The starting design was a nanobody directed against 7,8-dihydroneopterin aldolase from Actinomycetota. All structures and effects described here were computed by a predictive model, and binding was never measured.

Target sequence: MTQKIQIKGLRVYGYHGVMEHERDEGQYFIIDASIKVDAKRASSTDDISNTVSYAEIAQLIADNVRHNPVNLLETLAQRIADEVLLAARPWAKSVKITVSKPDAPIDLYFDTVAVTAKAKRQS

Starting nanobody: QVQLVESGGGLVQAGGSLRLSCAASGSISSINQMGWYRQAPGKERELVAAIIGEIFTLYADSVKGRFTISRDNAKNTVYLQMNSLKPEDTAVYYCNFDTLTRESDYLDDDEYWGKGTPVTVSS

The predicted pose of the binder on its target:
């Protein structure tokens, strides 16, 4: 059955959002990533030096959030998921990315905004 | 249909430099990875360098500091600048282009390879 690799609580400063202060001042984003491993692909490669490590995946995510601001959280989450799936093609089956804005101001009805996006291979 | 055309290989003395290029023709989605792999006689194909999206780069440990990957998005061309070449770098170098196209709830992934360009580094 498929194993998972998880990166939780990756905190990265970025300038995504529609509001002027979000674009000008920025804020921290929290990224959670879950990558389902394809055991068939992982078992066919003995040389781990030819595979992308989870540390490199974390750096890819951080770089994605640091650059090229977008308006919507779902756009950011989907871009991260797609790029992570590309980077992990040798062993990954699917990627789930959740992006949170923990410092967003809120009223009495909700605390934060979070969006989840998925990328999965056609097979 | 994407076609890849590689150039820049050949024979060079140890310590020398070569610049490989690979141009991709055809319709290409914005979600892509371009890279270089190599295969020495009797060995398996291994990753040399890759660019994922616009900014994230990966290098094999054996080439870090000596090789630089870059891309020209306007020409859909990826380059590999190879400096301080060693006899151990002798191999056939293959251009690789991976792309994702969204099909409903799934990504349709396509993988393209060049025919290879031989590089020989003499001592």

Numbering is sequential along each chain, and residues belong to the nanobody unless marked as the target's. CDR2 laid hydrophobic side chains on the target's helices, while I31 of CDR1 touched target D82. CDR3 paired its backbone with target K120 and Q122 and formed salt bridges with target D82, R89 and R121. This design served as the first reference.

## Mutant 1: Y106->P/L107->R

In CDR3, Y106 rested on target K120 and Q122, while L107 hydrogen-bonded to their backbone and touched target A119. The pair of mutations was predicted to impair binding. No reliable pose emerged, though proline may have distorted the backbone pairing.

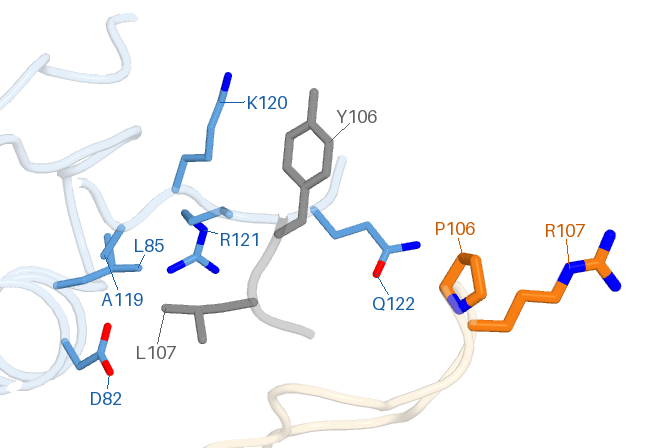
Y106->P/L107->R overlaid on the reference pose, with old side chains gray, new ones orange, and target residues, including A119, K120 and Q122, blue. Dashes in these pictures mark polar contacts in a single prediction; some don't hold up in repeat predictions, and the text doesn't count them.

## Mutant 2: F56->L/R102->N

F56 in CDR2 covered target E56, Q59, L60 and D63; R102 in CDR3 touched target Q78 and paired with target D82. Replacing both was expected to hurt. The complex could not be modelled confidently, and losing either the ring or the salt bridge could have been responsible.

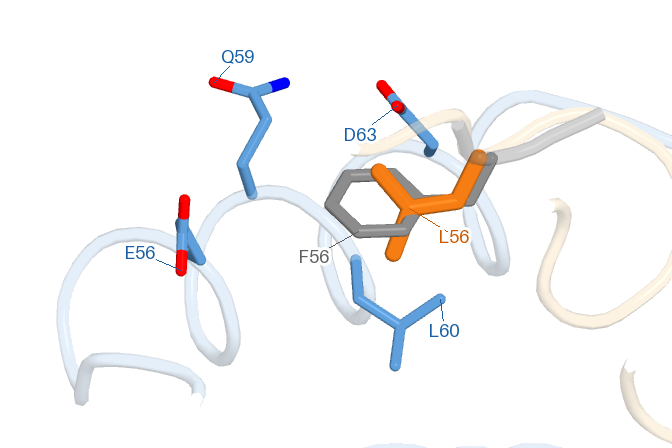
F56->L overlaid on the reference pose beside target E56, Q59, L60 and D63.

## Mutant 3: N32->Y/I55->H

N32 in CDR1 grazed target L86, and I55 in CDR2 lay against target D63 and H67. Predicted binding was essentially unchanged, and the reference stayed. Y32 remained peripheral, H55 kept only target H67, and F56 left target E56.

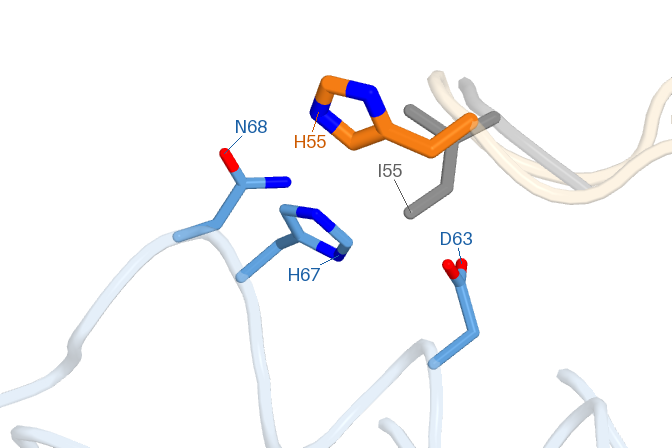
I55->H with target D63, H67 and N68.

## Mutant 4: I52->S

I52 in CDR2 sat against target L60 and A87. Serine was predicted to impair binding. The pose was uncertain, but a small polar side chain would probably cover this hydrophobic patch poorly.

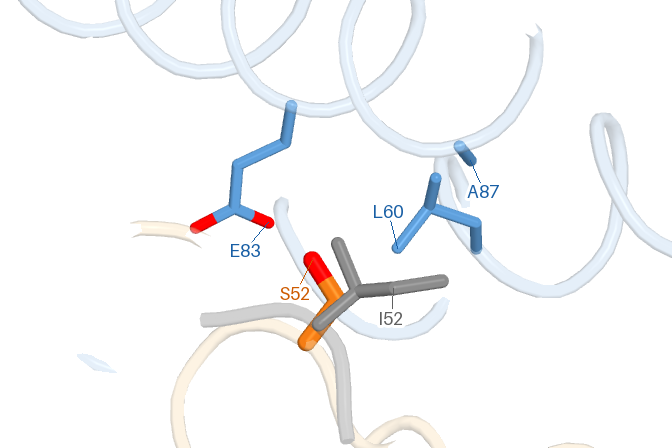
I52->S overlaid on the reference pose near target L60, E83 and A87.

## Mutant 5: Q33->Y/D98->I

Q33 in CDR1 scarcely reached target L86 and A87, while D98 in CDR3 formed a salt bridge with target R89. The mutations were predicted to improve binding greatly, making this the reference. Both new residues contacted target L86, I98 still touched target R89, and D105 gained a backbone hydrogen bond with target K120. Covering the leucine plausibly outweighed the lost salt bridge, although neither mutation was tested alone.

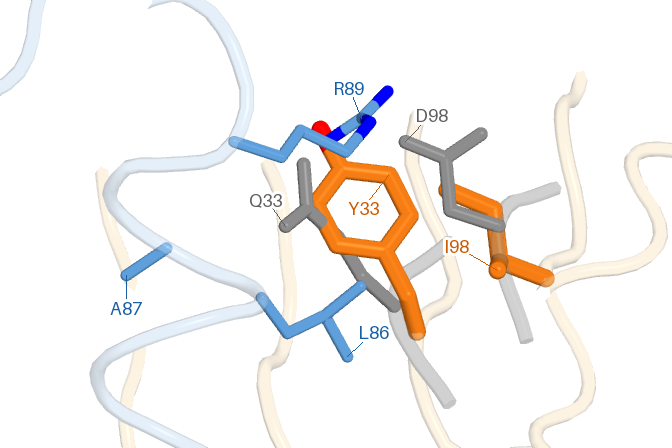
Q33->Y/D98->I with target L86, A87 and R89.

## Mutant 6: I52->Q/R102->L

I52 now touched target E83 and A87, and R102 still engaged target Q78 and D82. This combination was expected to hurt severely. No dependable pose was obtained; added polarity at position 52 and lost charge at 102 were both plausible causes.

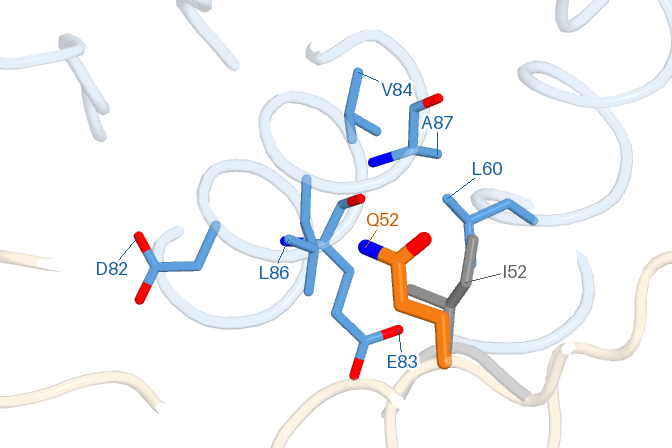
I52->Q overlaid on the reference pose near target L60, E83, L86 and A87.

## Mutant 7: G53->K/L100->K

G53 in CDR2 lightly brushed target E83, and L100 in CDR3 leaned on target L86. The two lysines were predicted to impair binding sharply. K53 met target E83 without a salt bridge, K100 found no stable partner, and L107 lost its backbone bond to target Q122. Lost hydrophobic packing or the wider rearrangement may have been the cause.

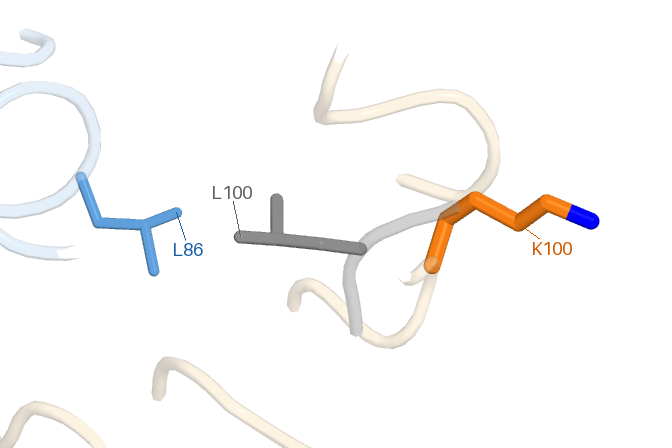
L100->K with target L86.

## Mutant 8: D109->L

D109 in CDR3, originally salt-bridged to target R89 and R121, by now only skimmed the former. Leucine was expected to help and was carried forward. It settled against target L86 and R89, suggesting that nonpolar packing was worth more here than a poorly engaged charge.

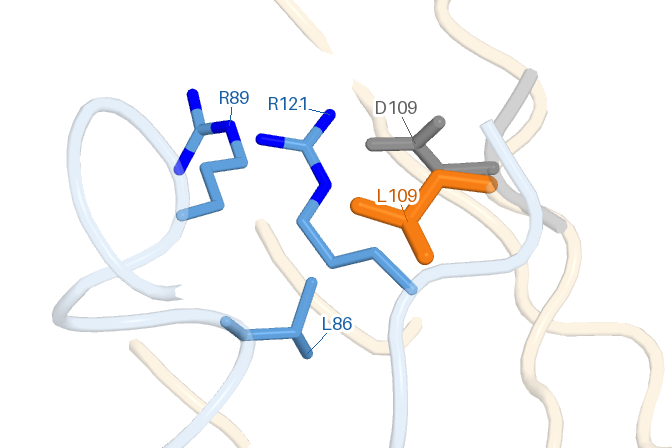
D109->L with target L86, R89 and R121.

## Mutant 9: L58->K/L107->V

L58 in CDR2 touched target E56; L107 contacted target D82, L85 and A119 alongside its backbone pairing. Together the mutations were predicted to improve binding, and both entered the reference. K58 formed a salt bridge with target E56, V107 kept the backbone bonds but shed the packing, and I55 gained target N64 and N68. Y33 and L100 left target L86. The new charge pair may have contributed, but it was not isolated.

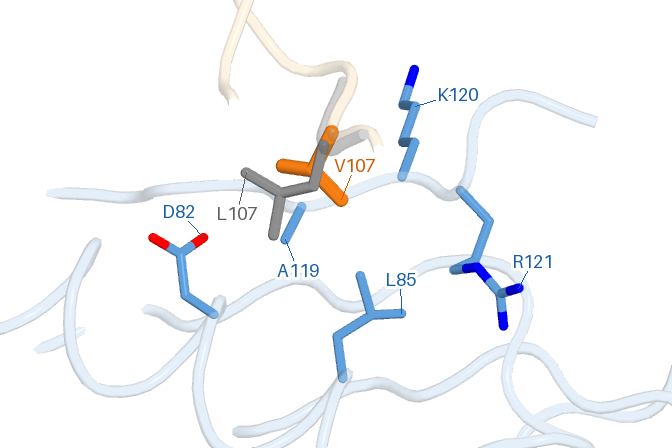
L107->V with target D82, L85, A119 and K120.

## Mutant 10: Y33->R/F56->W

Y33 now rested on target R89, and F56 on target E56, Q59 and L60. Changing both was expected to hurt. R33 hardly reached target L86, W56 shifted to target L60 and A87, and I52 and I55 lost contacts. The larger ring may have disturbed CDR2, or the added charge may have been unfavorable.

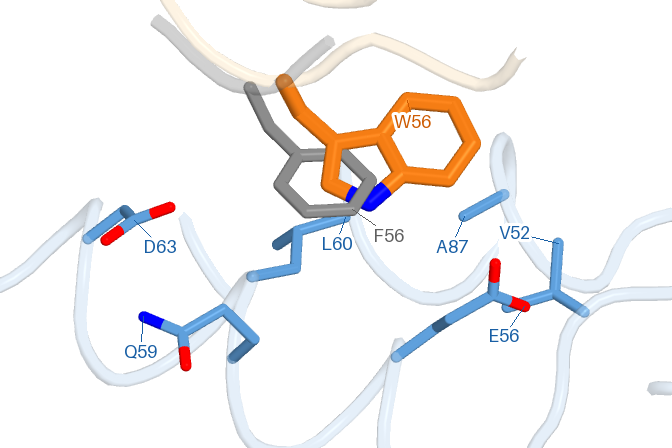
F56->W with target E56, Q59, L60 and A87.

## Mutant 11: K58->R

K58 was salt-bridged to target E56. Arginine made little predicted difference, so lysine was retained. R58 preserved the bridge and hydrogen-bonded to the backbone of target A87, a gain perhaps offset by contacts lost at I55 and N96.

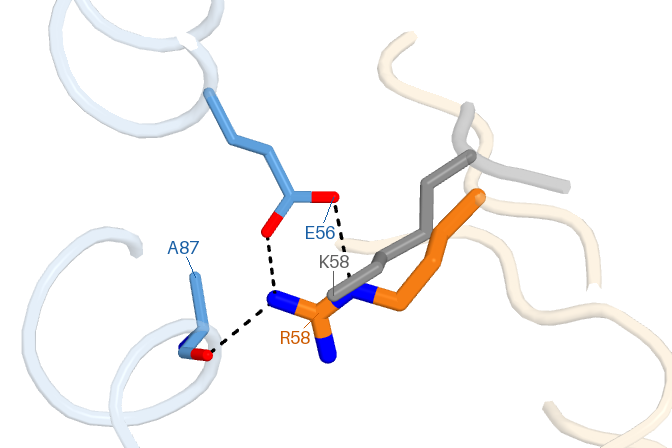
K58->R with target E56 and A87.

## Mutant 12: Y33->D/D105->K

Y33 contacted target R89, while D105 in CDR3 lay against target K118 and K120. These mutations were predicted to impair binding substantially. D33 only grazed target L86; K105 kept the backbone bond to target K120, but R102 lost its bond to target K118. Removing the ring and placing a lysine beside target lysines could both have been costly.

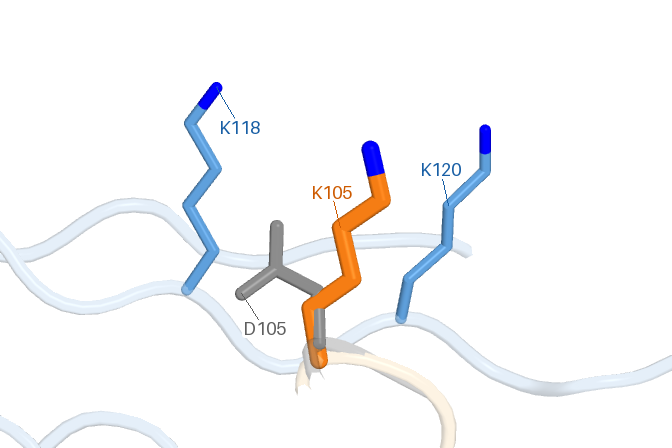
D105->K with target K118 and K120.

## Mutant 13: Y33->R

Y33, lying against target R89, was now changed alone. Arginine was expected to hurt. Although it hydrogen-bonded to the backbone of target L86, it brought positive charge close to target R89, and I55 and N96 lost contacts. A neutral ring probably suited this site better.

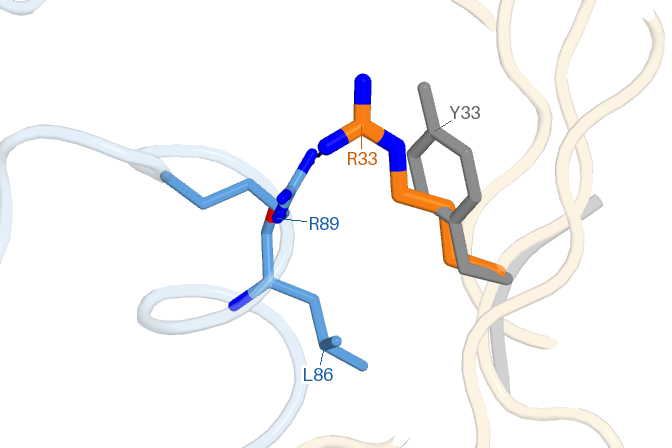
Y33->R with target L86 and R89.

## Mutant 14: D108->Y/L109->Y

In CDR3, D108 made marginal contact with target Q122, and L109 lay on target L86 and R121. The tyrosines were expected neither to help nor to hurt, and were not adopted. Y108 hydrogen-bonded to target Q122 and Y109 added target R89. However, N96 and E111 lost their polar bonds to that arginine, possibly cancelling the gains.

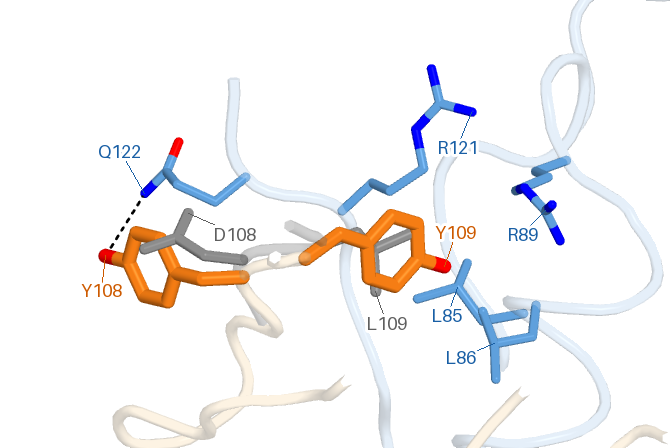
D108->Y/L109->Y with target L86, R89, R121 and Q122.

## Mutant 15: F56->R/L109->W

F56 covered target E56, Q59 and L60, while L109 touched target L86 and R121. The substitutions were predicted to impair binding. R56 gained a salt bridge with target D63, and W109 spread onto target L85 and R89. These gains did not explain the result, but I52 losing target L60 and L86 may have mattered.

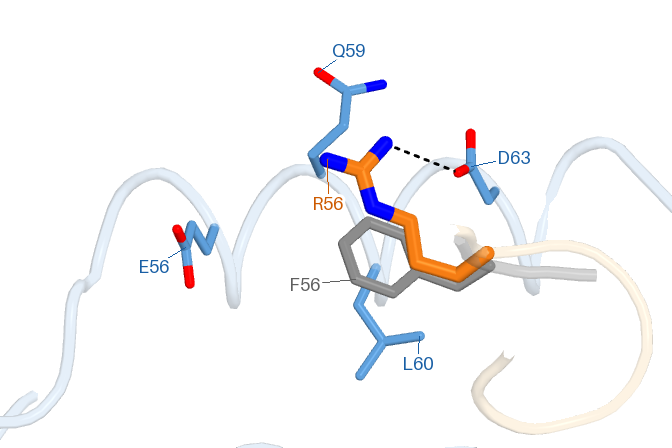
F56->R with target E56, Q59, L60 and D63.

## Mutant 16: I55->V/F56->L

I55 spanned target D63, N64, H67 and N68, next to F56 on target E56, Q59 and L60. Shrinking both was expected to hurt. V55 made only faint contact, L56 moved toward target D63 and N64, and I52 left target L60. The smaller pair probably covered the helix less well.

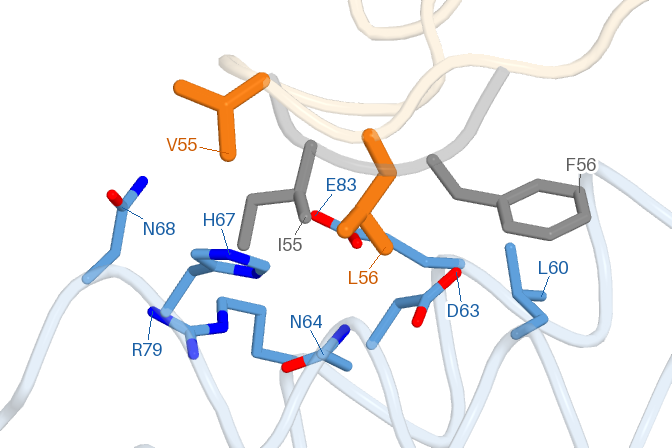
I55->V/F56->L with target L60, D63, N64, H67 and N68.

## Mutant 17: F56->I/L100->S

F56 held the same helical patch, and L100 touched target D82. This pair was predicted to impair binding markedly. I56 contacted target L60 and D63, S100 had no lasting partner, and I52 and I55 lost some packing. Reduced nonpolar bulk in either loop could have been responsible.

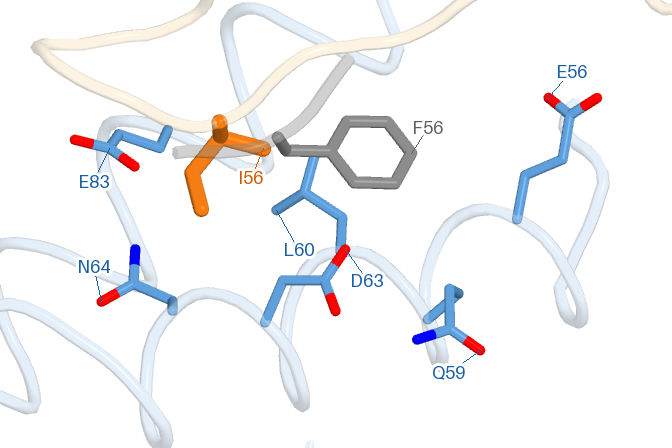
F56->I with target E56, Q59, L60 and D63.

## Final design and target preferences

Mutant 9 was the best design overall, carrying Q33->Y/L58->K/D98->I/L107->V/D109->L. It was predicted to bind far better than the start, with a confidently modelled interface.

Final nanobody: QVQLVESGGGLVQAGGSLRLSCAASGSISSINYMGWYRQAPGKERELVAAIIGEIFTKYADSVKGRFTISRDNAKNTVYLQMNSLKPEDTAVYYCNFITLTRESDYVDLDEYWGKGTPVTVSS

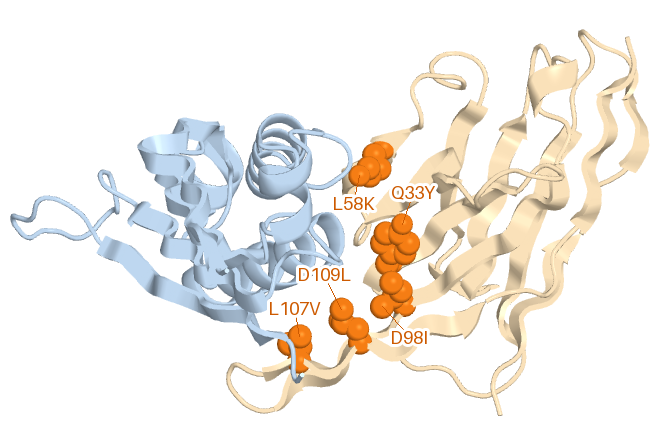
The final complex, with the target pale blue, the nanobody pale orange, and side chains differing from the start as orange spheres.

The predictions favored uncharged packing around target L86 and R89, supplied by Y33, I98 and L109. Along the helices they favored hydrophobic I52, with I55 and F56 alongside and either lysine or arginine at 58 facing target E56. In CDR3, the preferred design placed nonpolar L100 and positive R102 at target D82, and acidic D105 by target K118 and K120. The backbones of D105 and V107 paired with the target's last strand.

Single mutations argued against serine at 52 and arginine at 33. Every mutant replacing F56, L100, R102 or D105 also fared worse, as did the one with proline at 106, although each carried a second mutation. Larger side chains that added contacts while their neighbors lost others brought no predicted benefit.